The starting design is a 73-residue helical minibinder against SecA, the preprotein translocase subunit, from Actinomycetota. The target sequence may represent just one domain.

Target: MSEHAGPCAGIPLTEELLDRLLASTSVEAYLGREPVSDCTLTDYLRMMMDGNGMRRADVVRASGLNATVVYDIFAGKSRPGRDRAIALAIGLNCDLRQTQRLLRLAGATELWCRHRRDAIIIWCIDNGLDRAAVDGELRRLGEATLPGATPDATSAIEAHSDDADAADGTAAAAASRR

Starting binder: QISPNFLRRMRRMRENPNIERFLAENPAAKATLEASIESSGYTPEEQAAKRAFLESPDAYDRFLREYRAAQQQ

Folding the sequences together gives this model.
């Protein structure tokens, strides 16, 4: 088990931690026994990037996200919305467990296999598909693709809709009515 | 030229036994993956590697051996 390989890799399964918390006689007892990792999103992103031998420019290309967006996220200047976090996970060659951890650190809802679009993304990630292939499967199966695929007018629209990243389809519909 | 990051992702797919079955059993999905190659920003060599992979794992392995041999000349 590689749970103790590093600060970000030592986080137990959520269900195990929850069971331990709920069984504790006090929250102080839990916190004293289970040192909570203070791994941040930026720490985790750097760990994943370094572990893959990637530079930030490699992550930009592999994630399909705009370079400024990626650099700001890695610098801690902005937090990605859910779909941008998914694109980063794909760009960093994350497996499913690593992707779900990245989503939690970003403050986003984990992928859920009972949601159709999420199931497609889970399957793609588990099988190692790259960003272009994931978008291809989403499009083929009638679901919205991930943000930032084109560096032109679409990139400008995404920059204006950062606050609505979780409502990606709604923002696109609003843009098209203009 | 083929980037190391591209090779790592292809290795992950090559080592996954479900991918060969998926491609054989899902010709529409395979066609979608083939159609995405030219628009994905890959170098010509990376595009050729991905085409070989979609043909078969053996074709991919052969492509890489030939590519690496040519790079050493």
């Amino acid at each position: 088990m590689s749970e103790h390989a590093g600060p970000c890799a030592g986080i137990p399964l959520t269900e195990e931690l929850l069971d331990r918390l709920l069984a504790s006689t006090s929250v102080e007892a839990y916190l004293g026994r289970e040192p909570v990792s203070d791994c941040t999103l930026t720490d985790y992103l750097r760990m994943m990037m370094d572990g893959n031998g990637m530079r930030r420019a490699d992550v930009v290309r592999a994630s399909g996200l705009n370079a400024t967006v990626v650099y700001d996220i890695f610098a801690g200047k902005s937090r990605p919305g859910r779909d941008r976090a998914i694109a980063l996970a794909i760009g960093l060659n994350c497996d499913l467990r690593q992707t779900q951890r990245l989503l939690r650190l970003a403050g986003a809802t984990e992928l859920w296999c009972r949601h159709r679009r999420d199931a497609i993304i889970i399957w793609c990630i588990d099988n190692g598909l790259d960003r272009a292939a994931v978008d291809g499967e989403l499009r083929r199966l009638g679901e919205a693709t991930l943000p930032g695929a084109t560096p032109d007018a679409t990139s400008a629209i995404e920059a204006h809709s950062d606050d609505a990243d979780a409502a990606d389809g709604t923002a696109a519909a609003a843009a098209s009515r203009r | 030229q083929i980037s190391p990051n591209f090779l790592r992702r292809m290795r992950r797919m090559r080592e996954n036994p479900n991918i060969e079955r998926f491609l054989a059993e899902n010709p529409a999905a395979k066609a979608t993956l083939e159609a995405s190659i030219e628009s994905s920003g890959y170098t010509p060599e990376e595009q050729a590697a991905k085409r070989a992979f979609l043909e078969s794992p053996d074709a991919y392995d052969r492509f890489l051996r030939e590519y690496r041999a040519a790079q050493q000349q």

On the binder's first helix, Arg8, Arg9 and Arg12 hydrogen bond to the target's backbone around Asn52, Ile90 and Asn93, respectively. The second helix rests Ile19 against target Asn127 and Phe22 against target Trp123, while the third lies along target Ala133, Gly136 and Arg140. Binder Tyr42, in a loop, and Lys50, on the fourth helix, both reach target Asp130.

All structures and changes in binding described here are computed, and none has been confirmed by measurement.

## Round 1: N18G and A29E

Adding N18G and A29E to the binder should make binding weaker. In the baseline, Asn18 on the second helix only grazes target Asn127, and Ala29 on the third sits against target Arg140. The variant cannot be placed reliably, so its contacts are unknown. Glycine may loosen the helix, or glutamate may crowd the site despite its complementary charge.

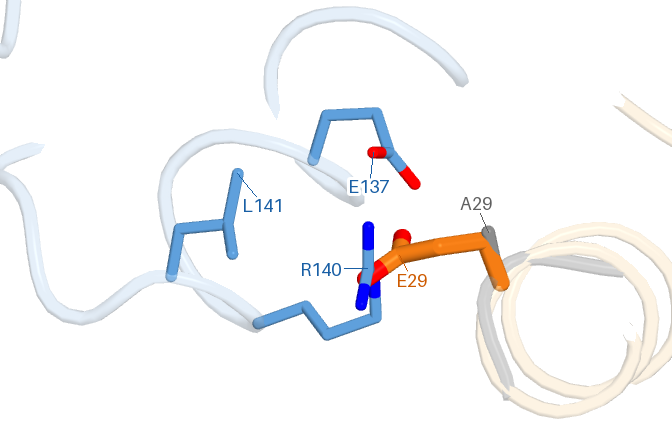
A29E near target Glu137, Arg140 and Leu141, overlaid on the baseline pose, with the old side chain gray, the new one orange and target residues blue. Each close-up shows one of several predicted models, with close polar atoms joined by dashes; the description keeps to bonds found in a majority of the models.

## Round 2: F22L and A28I

Incorporating F22L and A28I is predicted to reduce affinity. Binder Phe22 lies against target Trp123, while Ala28 hardly reaches target Arg140. No dependable binding position emerges for the variant. Leucine lacks the flat ring that suits a tryptophan neighbor, but the bulkier isoleucine on the third helix could also be responsible.

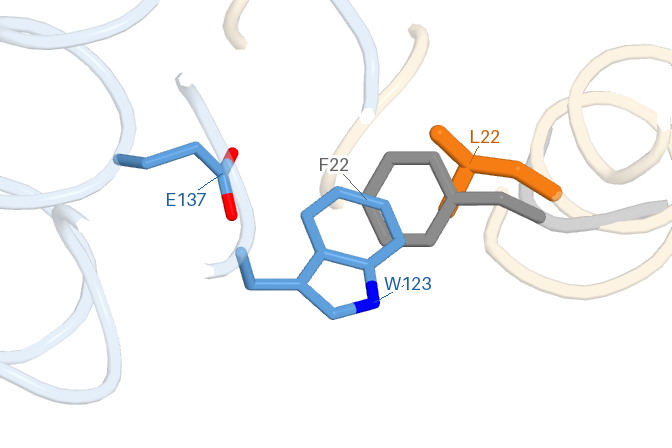
F22L overlaid on the baseline pose, with target Trp123 and Glu137.

## Round 3: N5S and R12D

The predicted verdict on N5S with R12D is an impaired binder. On the first helix, Asn5 touches target Met54, and Arg12 hydrogen bonds to the backbone of target Asn93, Cys94 and Ile125. The variant's placement is uncertain. Aspartate cannot donate those bonds and would bring negative charge near target Asp95, a plausible cause, though N5S is not tested alone.

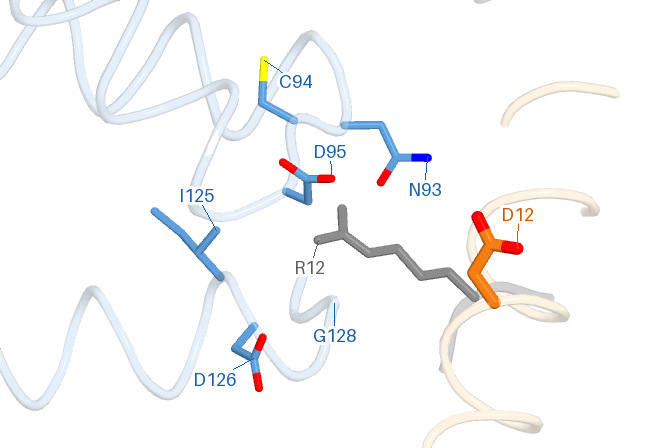
R12D overlaid on the baseline pose, near target Asn93, Cys94, Asp95 and Ile125.

## Round 4: R12I and S40N

Following R12I and S40N, the modelled complex is less stable. Binder Ser40, in a loop, only brushes target Ala132, and the variant has no trustworthy pose. Both replacements for Arg12 remove its hydrogen bond donors, which suggests a shared cause, but each comes with a second change.

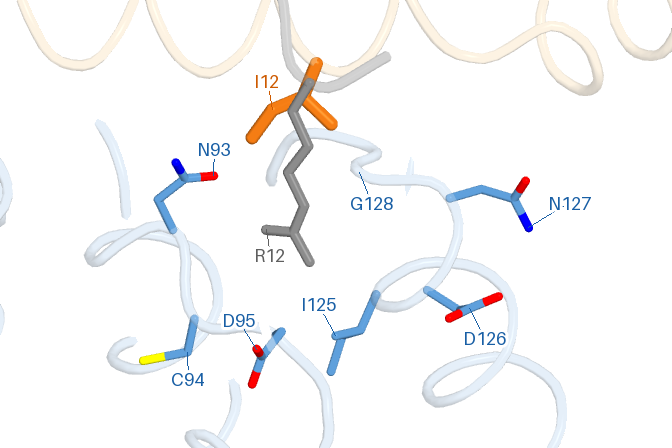
R12I with target Asn93, Cys94, Asp95 and the stretch from Ile125 to Gly128.

## Round 5: K50Y

After K50Y, the binder is expected to gain affinity over the baseline. Lys50 forms a salt bridge with target Asp130, whereas the tyrosine makes only slight contact there, so the contacts don't explain the gain. An exposed salt bridge can be worth little, since both charges are already well solvated. K50Y joins the baseline.

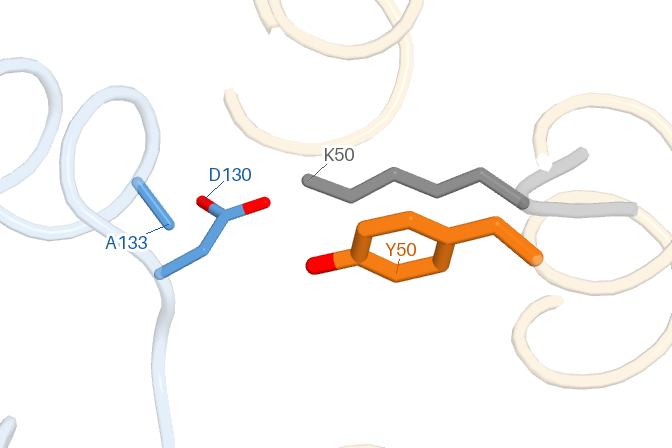
K50Y with target Asp130 and Ala133.

## Round 6: R9H

If I had to sum up the prediction for R9H, it'd be much worse. Binder Arg9 hydrogen bonds to the backbone of target Ile90 and Leu129 and lies against target Asn93 and Asp130. With histidine, the binder finds no convincing position. The shorter, mostly neutral ring probably cannot reach the same backbone oxygens.

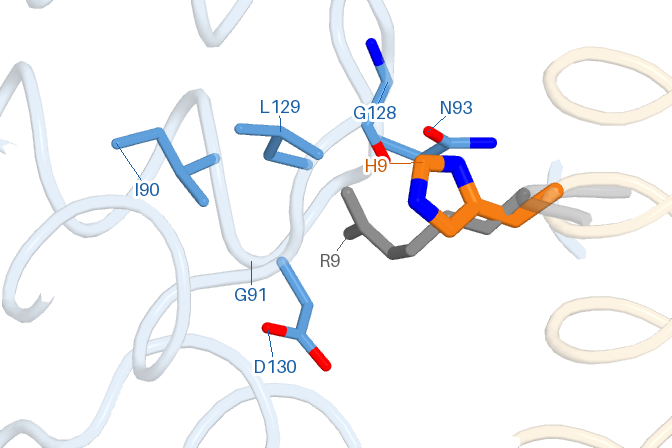
R9H overlaid on the baseline pose, near target Ile90, Asn93, Leu129 and Asp130.

## Round 7: T32S and L33M

Adding T32S and L33M should make binding much tighter. On the third helix, Thr32 scarcely meets target Gly136. Serine nestles against it, hydrogen bonds to its backbone, and uses its own backbone to bond with target Arg139. Met33 keeps leucine's contact with target Ala133 and extends to Glu137.

The pose shifts as well. Binder Met13 gains contact with target Asp130, and binder Asn18 and Ser36 bond to target Asn127 and Gly136, respectively. Some first-helix contacts go, including Arg12's bond to target Ile125. Dropping the branched side chains may let the third helix settle closer, though neither change can take the credit alone. Both are carried forward.

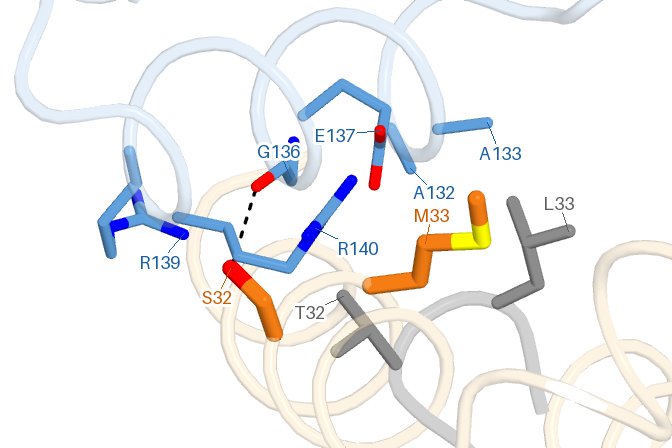
T32S and L33M with target Ala133, Gly136, Glu137 and Arg139.

## Round 8: Y42F

Incorporating Y42F is predicted to reduce affinity sharply. Binder Tyr42 hydrogen bonds to target Asp130, while phenylalanine keeps no consistent contact. The binder shifts, gaining backbone bonds through Arg12 but losing the contacts of Ile19 and Ala29. Since only a hydroxyl is removed, its bond likely helps hold the pose.

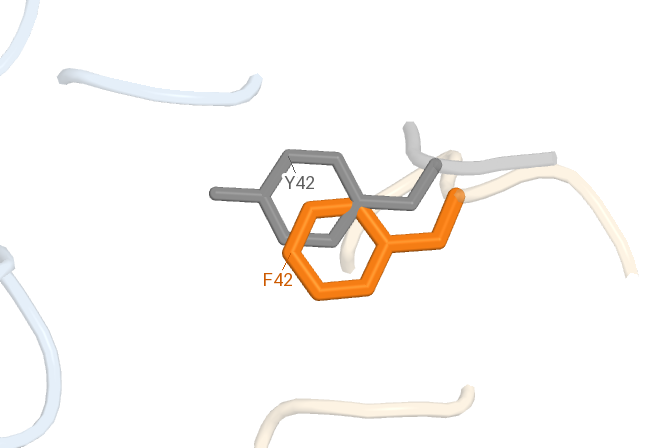
Y42F with the old binder laid onto the new pose and no target residue near enough to draw.

## Round 9: I19V

The predicted verdict on I19V is an improved binder. Ile19, on the second helix, touches target Trp123, Asn127 and Leu129, and valine keeps only Leu129. The smaller side chain might relieve crowding, but the contacts alone don't account for the gain. I19V enters the baseline.

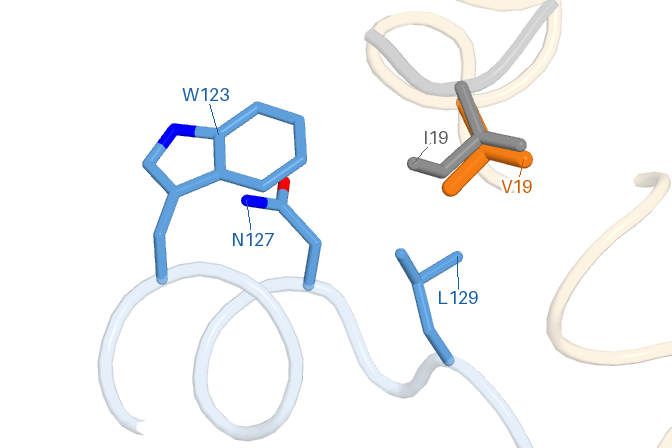
I19V with target Trp123, Asn127 and Leu129.

## Round 10: R9Y

Following R9Y, the modelled complex is far less stable. Binder Arg9 now hydrogen bonds to target Asn93 and the Ile90 backbone, and lies against target Asp130. Tyrosine merely leans on Asn93, and the pose moves. Together with R9H, this suggests that a ring cannot replace arginine's long, charged hydrogen bond donor.

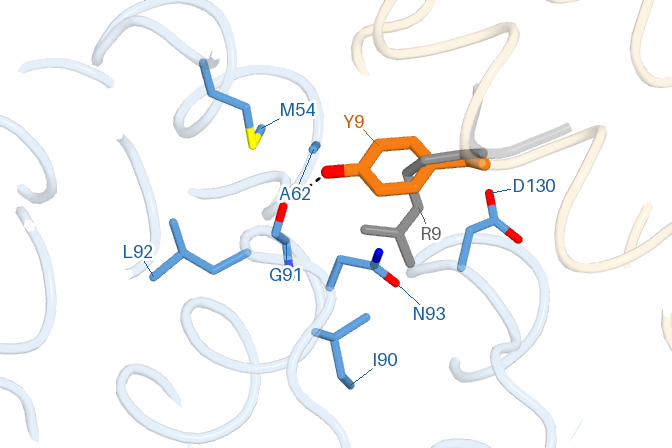
R9Y with target Ile90, Asn93, Asp130 and their neighbors.

## Round 11: E46G

After E46G, the binder is expected to lose a great deal of affinity. In the current baseline, Glu46 on the fourth helix forms a salt bridge with target Arg61. Glycine makes no lasting contact, and the binder adopts a different pose. The lost charge pair is a likely cause, and glycine may also weaken the helix.

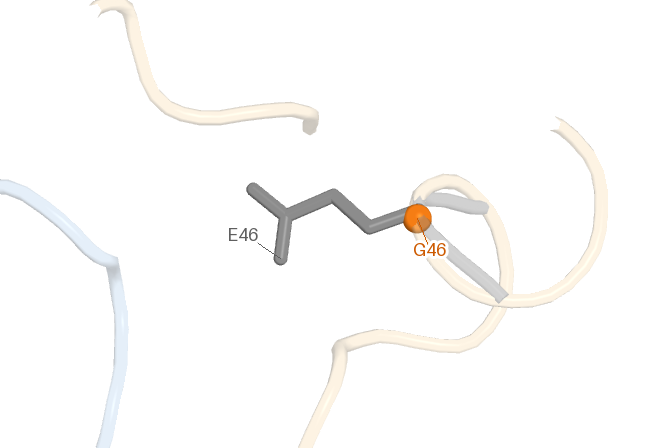
E46G with the old binder laid onto the new pose and no target residue within drawing range.

## Round 12: N16D and E46I

My summary of the prediction for N16D with E46I would be much worse. Binder Asn16, in a loop, hydrogen bonds to the backbone of target Asn127, and aspartate lacks its amide donor. Isoleucine cannot pair with target Arg61. The variant's position is unresolved, and either loss could matter.

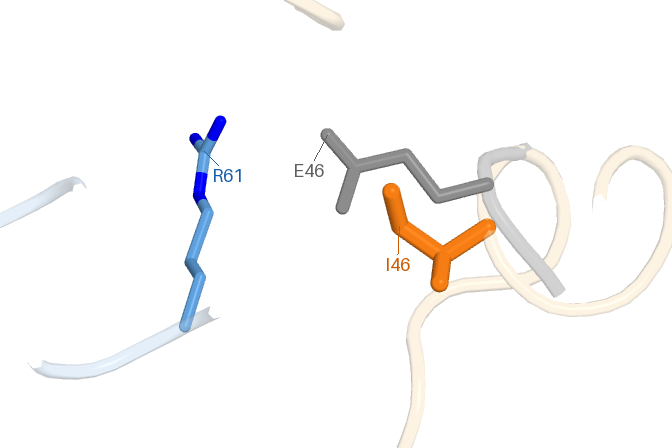
E46I overlaid on the baseline pose, with target Arg61.

## Round 13: S3G and Y50F

Adding S3G and Y50F should make binding much weaker. Binder Ser3, ahead of the first helix, skims target Asp58 and Arg61, and glycine loses that light contact. By now Tyr50 hydrogen bonds to target Asp130 and touches Ala132. Phenylalanine only rests against Asp130, while binder Val19 picks up target Asn127. The missing hydroxyl is my main suspect, but S3G may contribute.

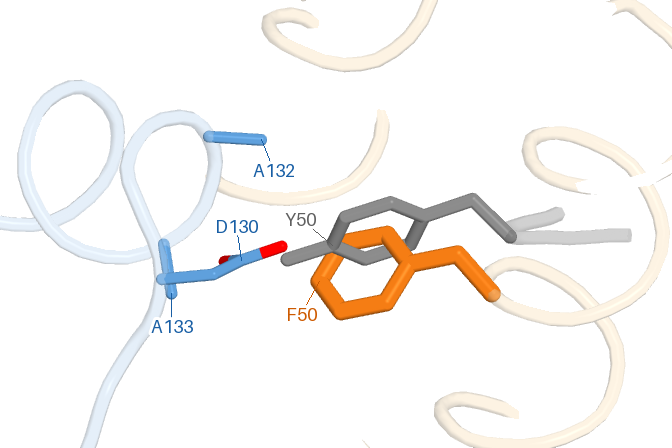
Y50F with target Asp130, Ala132 and Ala133.

## Round 14: E46I

Incorporating E46I alone is predicted to cut affinity severely. The binder gives up its salt bridge to target Arg61 and cannot be positioned with any certainty. This change is therefore enough to explain round 12, leaving N16D's effect unknown. With both glycine and isoleucine faring badly, the carboxylate itself probably matters.

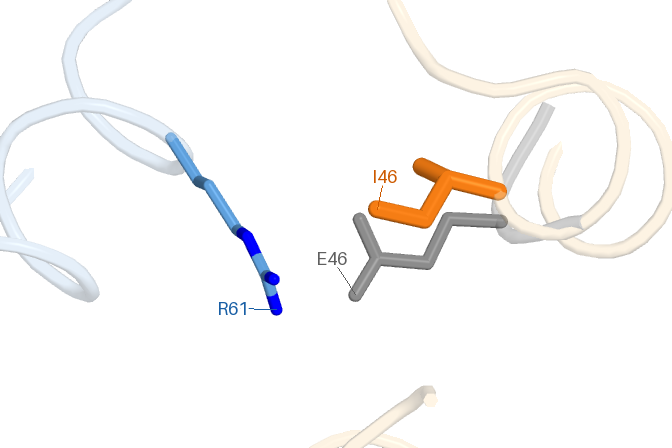
E46I as a single change, overlaid on the baseline pose beside target Arg61.

## Round 15: S3E

The predicted verdict on S3E is a roughly equivalent binder. Where serine is peripheral, glutamate forms a salt bridge with target Arg55 and touches Arg61, but also approaches the negative Asp58. Binder Asn5 trades contact with target Met54 for a hydrogen bond to Asp58. The gains and costs may cancel, and the baseline stays.

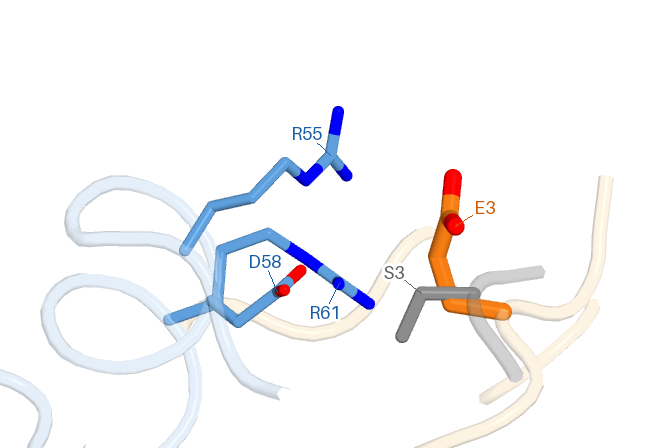
S3E with target Arg55, Asp58 and Arg61.

## What the predictions favor

The best design carries I19V, T32S, L33M and K50Y. It is predicted to bind far better than the start, with a confidently modelled interface.

Final binder: QISPNFLRRMRRMRENPNVERFLAENPAAKASMEASIESSGYTPEEQAAYRAFLESPDAYDRFLREYRAAQQQ

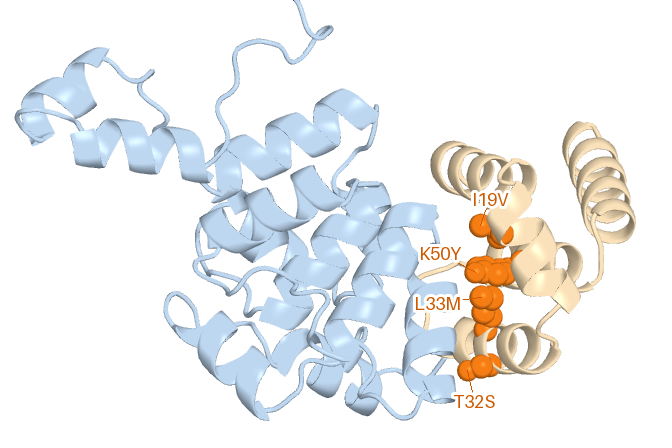
The final complex, with the target pale blue, the binder pale orange and the changed side chains as orange spheres.

The predictions most clearly favor three polar anchors on the binder: Arg9 reaching target Ile90's backbone and Asn93, Tyr42 offering its hydroxyl to target Asp130, and Glu46 pairing with target Arg61. At binder position 50, they prefer tyrosine to lysine, and in the final design it also bonds to Asp130.

Along the target helix from Ala132 to Arg140, they favor the binder's small, polar Ser32 together with flexible Met33. Beside target Leu129, a compact hydrophobic valine suits binder position 19. Keeping binder Arg12, Phe22 and Ala29 is prudent, though that evidence comes only from paired changes.

The predictions argue against histidine or tyrosine at binder position 9, removing the hydroxyl at 42, and losing the acid at 46. They also show no benefit from adding a salt bridge at position 3, where the new charge sits close to a like one on the target.